Designing a minibinder against integration host factor subunit beta

A phenylalanine on one strand of integration host factor subunit beta, from Planctomycetia, marks the site studied here. Nearby helices and loops add leucines, polar residues and charges of both signs. The binder is a helical protein of 93 residues.

Target sequence: MTKQDIVRALCERLDMPKAQAQQVVQTTFDALIDSLVQEGRVELRNFGVFQIKQRQGRTARNPRTGEAVHVEPRSSVSFKPGKEMEDRVRQLDKPQVAQSTPSPKQPAAQFGHAPPNTASEPGYS

Starting design: GSSSESMEDATAEELSEFLKELEKKMEKVLKKLEKKKGKRFESIRELAKFQLAVLREMIRIAKKKGGKKPSKILKILAKAQLKLYLAFKKAVS

Co-folded model of the target and the binder:
Amino acid sequence: MTKQDIVRALCERLDMPKAQAQQVVQTTFDALIDSLVQEGRVELRNFGVFQIKQRQGRTARNPRTGEAVHVEPRSSVSFKPGKEMEDRVRQLDKPQVAQSTPSPKQPAAQFGHAPPNTASEPGYS
Amino acid sequence: GSSSESMEDATAEELSEFLKELEKKMEKVLKKLEKKKGKRFESIRELAKFQLAVLREMIRIAKKKGGKKPSKILKILAKAQLKLYLAFKKAVS
Repeated sequence: MTKQDIVRALCERLDMPKAQAQQVVQTTFDALIDSLVQEGRVELRNFGVFQIKQRQGRTARNPRTGEAVHVEPRSSVSFKPGKEMEDRVRQLDKPQVAQSTPSPKQPAAQFGHAPPNTASEPGYS
Repeated sequence: GSSSESMEDATAEELSEFLKELEKKMEKVLKKLEKKKGKRFESIRELAKFQLAVLREMIRIAKKKGGKKPSKILKILAKAQLKLYLAFKKAVS
């Protein structure tokens, strides 16, 4: 999914002029990035939390050779999904009514001790 | 011109009060959206929930700054959020 896909959705679903939808999408992402950089954290309730992680420089050992390796300090971004997102993602693993769809991690046909619920995940386990 | 910018001289606290009023309006819109049925309105509801989450974080950031000057990008985002609200309001009418 790209920013242009989001712009298209705003135009189609909300009948927004394209130029306005583009400005709103661009401004929203720019502001979230700026806020994350300035605050170190952005929490979008029921969506998730973006955080800046800073790893310190250190000397580590190569576990194969035992040789010392210098690891440079750096900043990165982490994302922790909120509960609603986790719950919706977990629905992909649940069996559907009168149907079982195997998940990549847990075959639904394997379990008979929980009632089947809706799941829609194509794949192998 | 900057006639499209709202609260150009506003403090962070004044911006947070503007955003709180917009949050209340968006909550009413979401309540109406929850009564609408069909796949079309399901995606509109999810977009509205995301906007509401953005509004709430903006309010928190603005309140934290208090009487200080808010960032330029935060003021521009506030205007963008108003445009989104008007689009959602139209969609439920």

All structures here are computed, and whether a mutation helps or harms binding is a prediction that no measurement has confirmed. Each trial makes one mutation in the incumbent, the best design so far, which is initially the starting design.

Q: What does K83P do in the binder's third helix?

A: It is predicted to destabilize the complex and is not kept. The lysine lies against target Q20 and V24 and hydrogen-bonds to Q23, while proline retains only Q20. Proline also lacks a backbone NH, so it may disturb the helix.

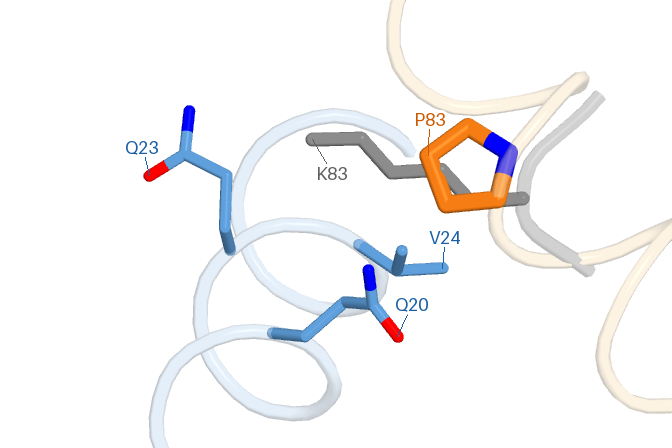
K83P beside target Q20, Q23 and V24, with the old side chain gray, the new one orange and the target's residues blue. Dashes in these pictures mark polar contacts in a single prediction; only those that persist from model to model count as bonds in the text.

Q: How does S43E, in the second helix, fare?

A: Predicted binding is about the same, so the incumbent stays. Serine only grazes target R13, and glutamate forms a salt bridge with it. The new charge pair may do little more than repay the cost of shedding water.

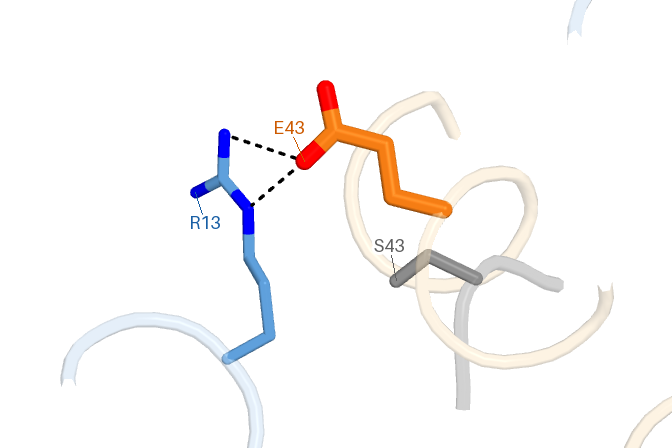
S43E with target R13.

Q: What happens with L84D in the third helix?

A: The variant is predicted to bind far worse and is dropped. Leucine rests on target L10 and V24, whereas the aspartate variant cannot be placed reliably on the target. Burying a charge among those nonpolar side chains is the likely problem.

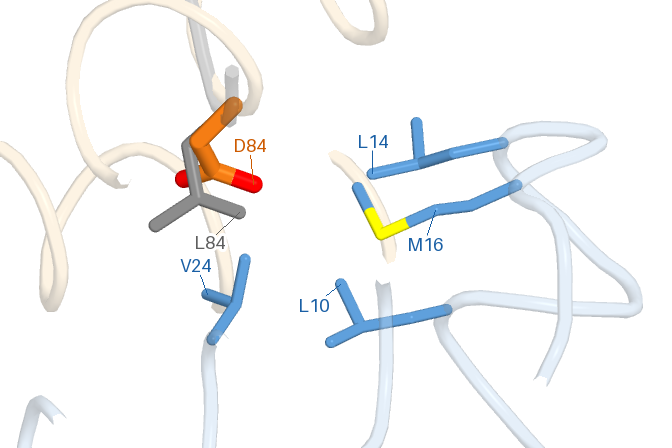
L84D among target L10, L14, M16 and V24.

Q: What is the effect of E57P in the second helix?

A: This design is predicted to bind worse, and the incumbent stands. Glutamate lies along target V42 and E43 and hydrogen-bonds to the E43 backbone. Proline keeps only V42, and contacts shift elsewhere, with binder K83 losing its bond to target Q23. The missing backbone bond and a strained helix could both contribute.

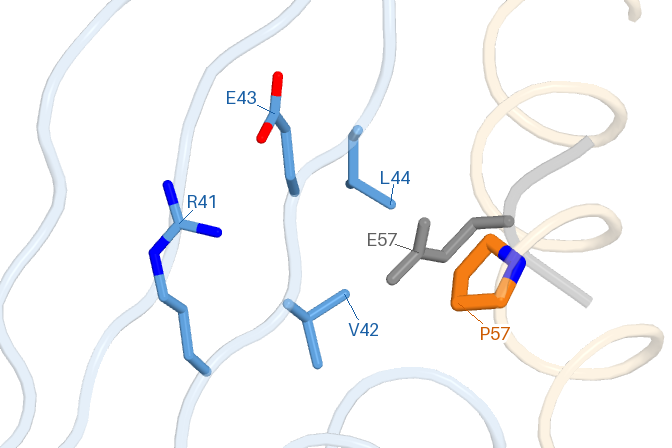
E57P beside target R41, V42, E43 and L44.

Q: How does A80L, in the third helix, compare?

A: The predicted stability of the complex hardly moves, and alanine stays. Leucine adds target Q23 to alanine's contacts with V24 and T27, but binder K83 lets go of target Q23 and V24. The extra bulk seems to trade one contact for another.

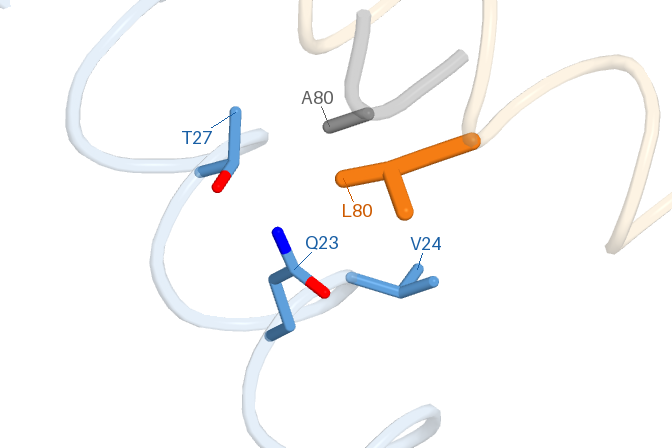
A80L with target Q23, V24 and T27.

Q: What comes of K64W in the second helix?

A: It is predicted to destabilize the complex severely and is discarded. Lysine makes a salt bridge with target E39, while tryptophan finds no lasting partner. Binder I61 also loses its contact with E39. This acidic spot appears to suit a flexible positive side chain.

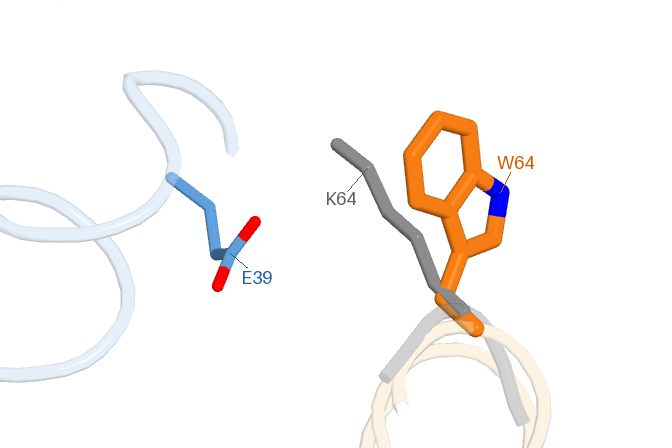
K64W near target E39.

Q: And I61F, a turn earlier on that helix?

A: The mutant is predicted to bind worse, so isoleucine remains. Both side chains lean on target E39, and the ring gains no new partner. A distant salt bridge between binder K90 and target D15 disappears, but the local contacts do not explain the result.

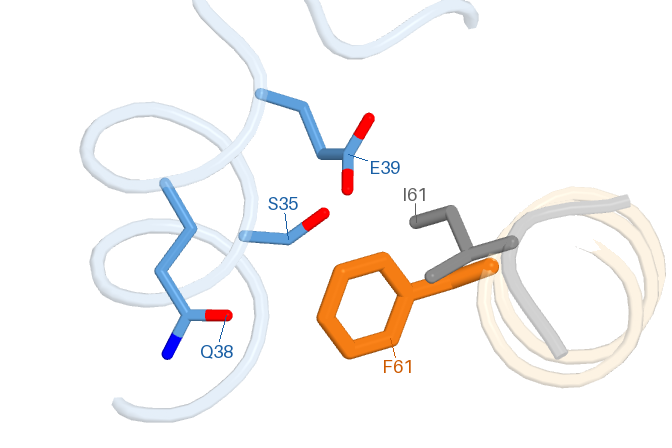
I61F near target S35, Q38 and E39.

Q: What does E57R do in the second helix?

A: It is predicted to bind far worse and is not adopted. The model gives no dependable arrangement of the complex. Like proline, arginine probably cannot replace the hydrogen bond that glutamate accepts from the backbone of target E43.

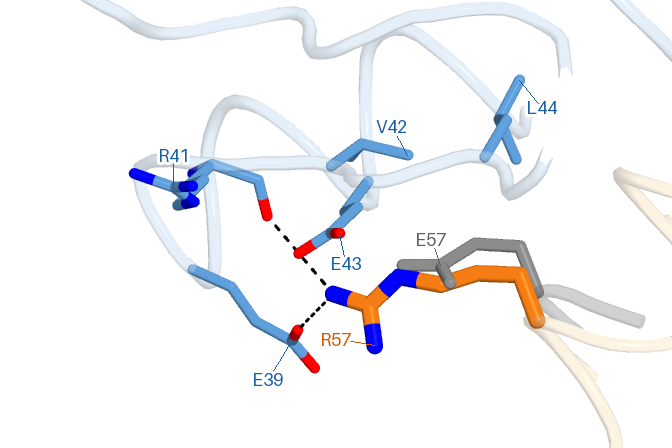
E57R with target E39, R41, V42, E43 and L44.

Q: What about E57I at the same position?

A: This too is predicted to destabilize the complex greatly, and glutamate stays. The binder's placement is again uncertain. Isoleucine could in principle cover target V42, but it has no hydrogen-bonding group. All three replacements remove the carboxylate, which suggests that its bond to the target's strand matters.

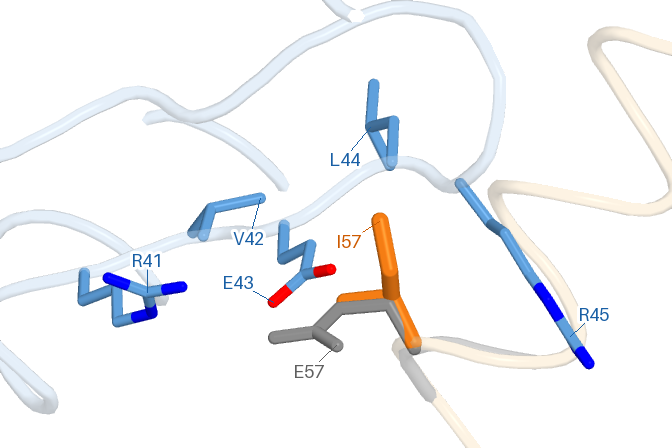
E57I, laid onto the earlier design's pose, with target R41, V42, E43, L44 and R45.

Q: How does I76E fare in the third helix?

A: It is predicted to stabilize the complex and joins the incumbent. Isoleucine sits against target T27, which glutamate only brushes. Elsewhere, binder A53 reaches target F47, and two like-charge pairs separate: binder E46 from target E84, and binder R56 from target R45. The benefit may therefore be indirect, coming from a small shift that eases repulsion.

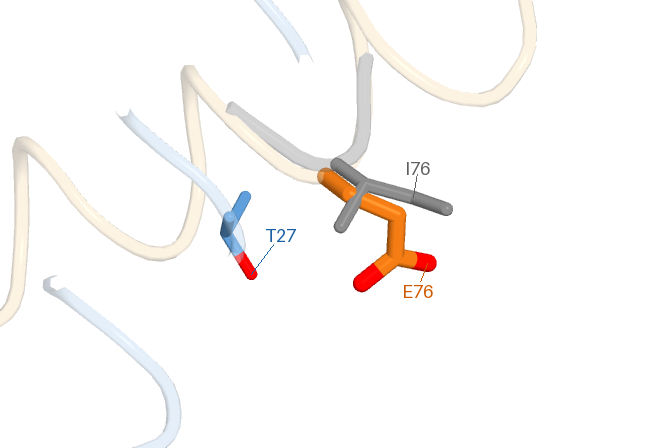
I76E beside target T27.

Q: With E76 in place, what does I61K do in the second helix?

A: Binding is predicted to be essentially unchanged, and the mutation is left behind. Position 61 gives up target E39 for a salt bridge with D34 and contact with S35. Meanwhile binder K64 loses its bridge to target E39, so gain and loss may cancel.

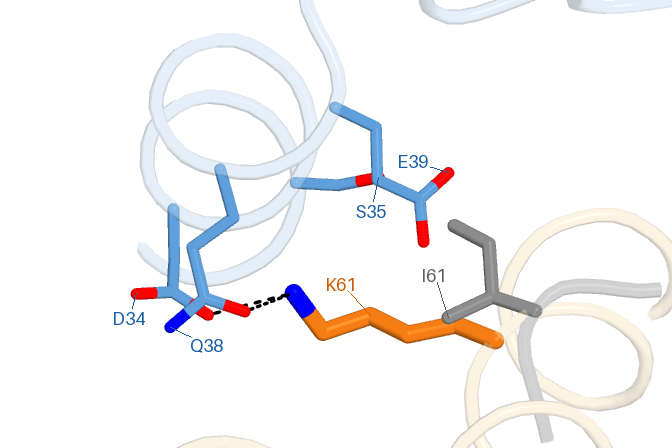
I61K with target D34, S35, Q38 and E39.

Q: What follows from I73Y in the third helix?

A: The prediction is about level with the incumbent, which stays. Tyrosine covers the same target residues as isoleucine, D30, A31 and D34. This partly polar surface seems to accept a ring without rewarding it.

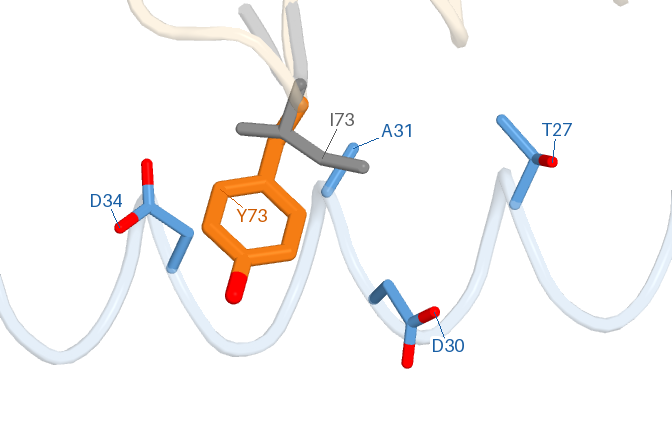
I73Y with target T27, D30, A31 and D34.

Q: What is the result of I44V in the second helix?

A: It is predicted to bind about as well and is not carried forward. Valine still touches target R13 and L14, so isoleucine's extra carbon appears dispensable.

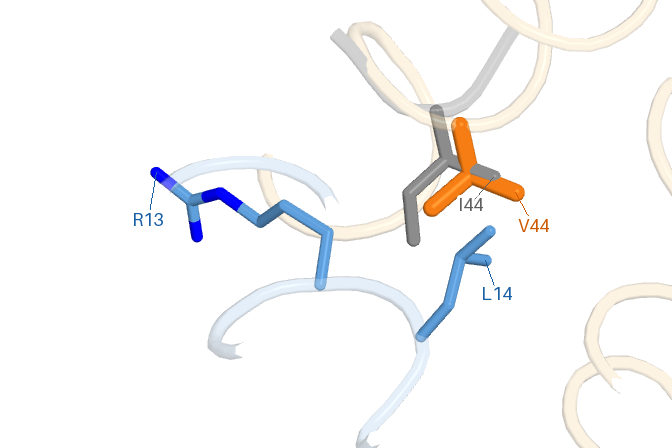
I44V against target R13 and L14.

Q: How does L47E, on the same helix, compare?

A: No real change in stability is predicted, so leucine stays. It skims target A9 and L10, while glutamate settles against L10. Elsewhere, binder L84 loses target L10 and binder E46 returns close to the like-charged target E84, which may offset any gain.

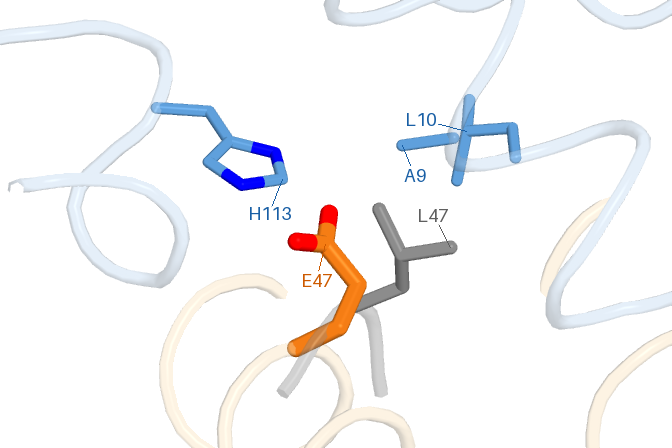
L47E with target A9, L10 and H113.

Q: What does F50M do in the second helix?

A: The variant is predicted to bind much like the incumbent and is not kept. Phenylalanine meets target L44 and F47, and methionine holds only F47. A flexible nonpolar side chain seems an adequate substitute for the ring.

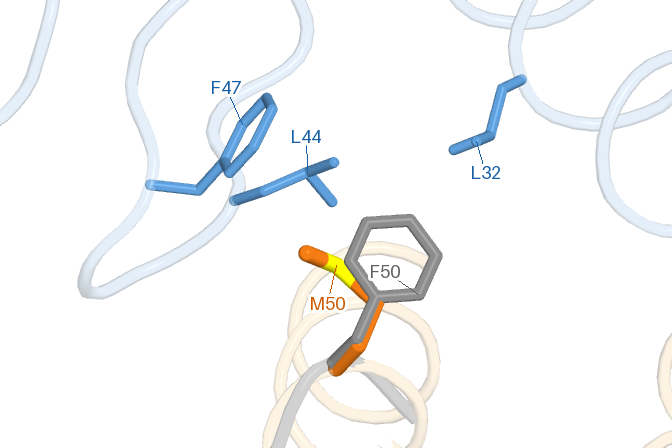
F50M with target L32, L44 and F47.

Q: What happens with K83Y in the third helix?

A: Its predicted effect is neutral, and lysine remains. Tyrosine keeps the contacts with target Q20 and V24 but loses the hydrogen bond to Q23. Proline's earlier penalty therefore probably reflects lost packing or helix strain more than that bond.

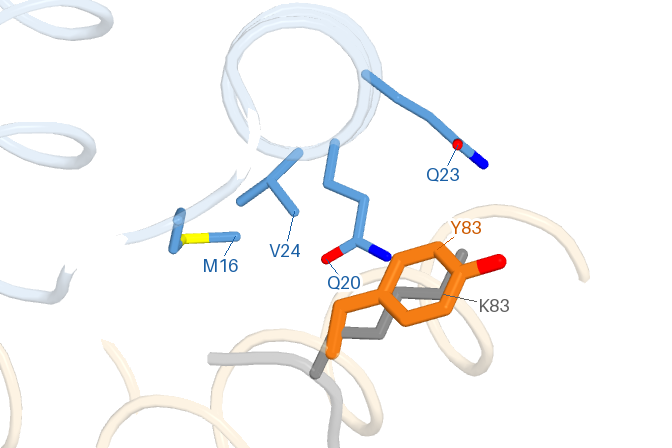
K83Y with target M16, Q20, Q23 and V24.

Q: And A53G in the second helix?

A: Predicted binding holds roughly steady, so the incumbent is unchanged. Alanine touches target L44 and F47, while glycine makes only faint contact with L44 and R45. The methyl group apparently contributes little.

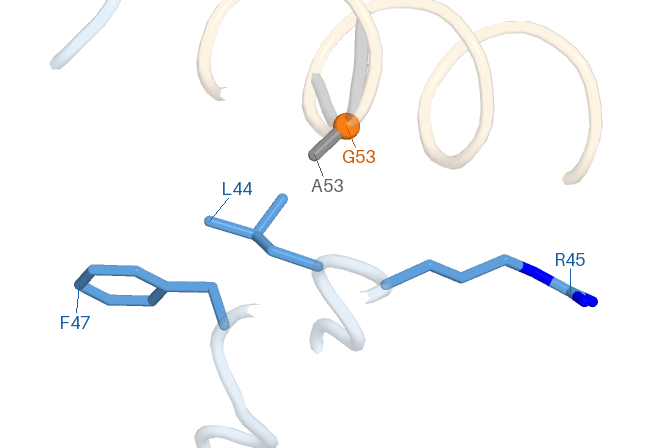
A53G near target L44, R45 and F47.

Q: What comes of F88L in the third helix?

A: The design is predicted to bind better and becomes the incumbent. Both side chains rest on target L14, so the differences lie elsewhere. Binder Q51 gains a hydrogen bond to target T28, binder V54 reaches target L44, and binder A80 meets target Q23, though a few other contacts lapse. The smaller side chain may let the helices settle more favorably.

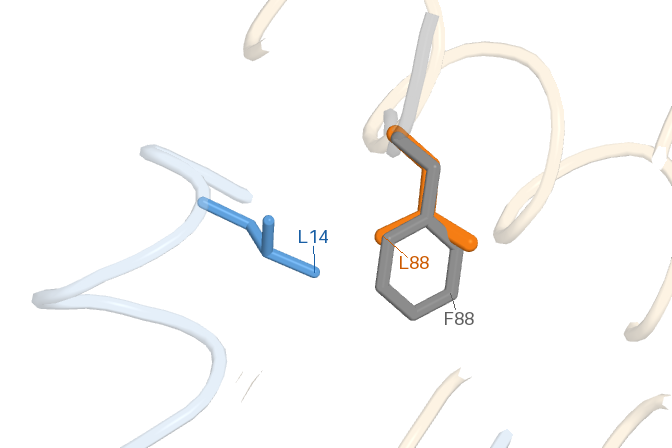
F88L against target L14.

Q: With L88 in place, how does F50W fare in the second helix?

A: It is predicted to destabilize the complex sharply and is rejected. Tryptophan keeps target F47, leaves L44 and reaches T28 and L32, while binder Q51 loses its hydrogen bond to target T28. Since methionine is tolerated here, the larger, rigid side chain probably crowds the pocket.

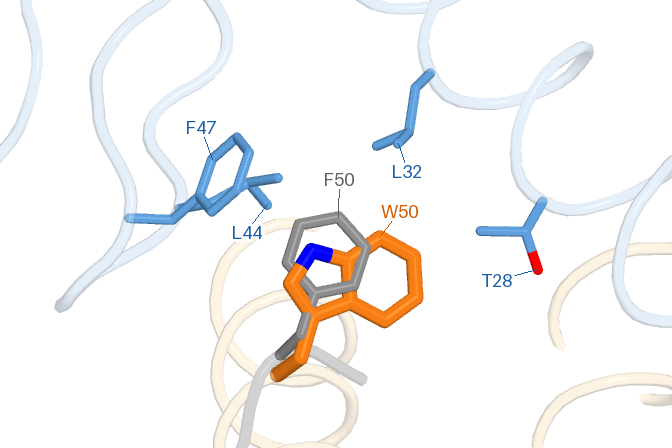
F50W among target T28, L32, L44 and F47.

The best design overall carries I76E and F88L. It is predicted to bind far better than the starting design, and its interface is modelled with confidence.

Final design: GSSSESMEDATAEELSEFLKELEKKMEKVLKKLEKKKGKRFESIRELAKFQLAVLREMIRIAKKKGGKKPSKILKELAKAQLKLYLALKKAVS

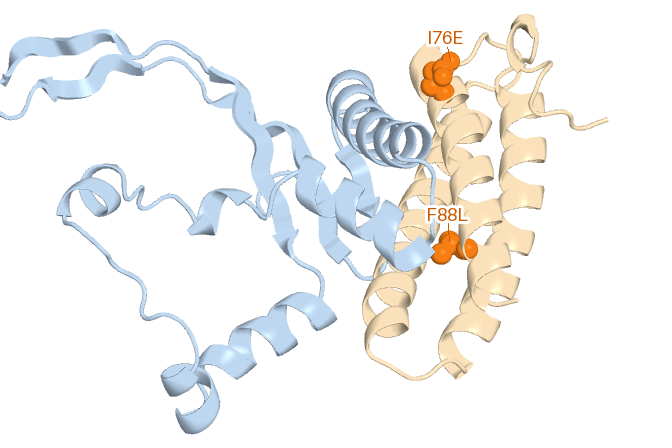
The whole final complex, with the target pale blue, the binder pale orange and the side chains that differ from the start as orange spheres.

Against this target, the predictions favor a nonpolar core flanked by specific polar contacts, supplied by the binder's second and third helices. The core calls for a hydrophobic residue such as leucine at binder position 84, against target V24. Position 50 suits phenylalanine or methionine against target F47, and position 88 does better with leucine than phenylalanine against target L14. Among the polar contacts, the predictions favor glutamate at binder position 57, bonded to the backbone of target E43, and lysine at 64, paired with target E39. Glutamate is also preferred to isoleucine at 76, although it makes little contact.

Binder positions 43, 44, 47, 53, 73 and 80 each accept the substitution tried with no predicted gain, as do 61 with lysine and 83 with tyrosine. The changes to avoid, on these predictions, are aspartate at 84, tryptophan at 50 or 64, phenylalanine at 61, proline at 83, and proline, arginine or isoleucine at 57. Added bulk or a new salt bridge does not by itself improve predicted binding here, and both favorable mutations seem to act through the fit of the wider interface.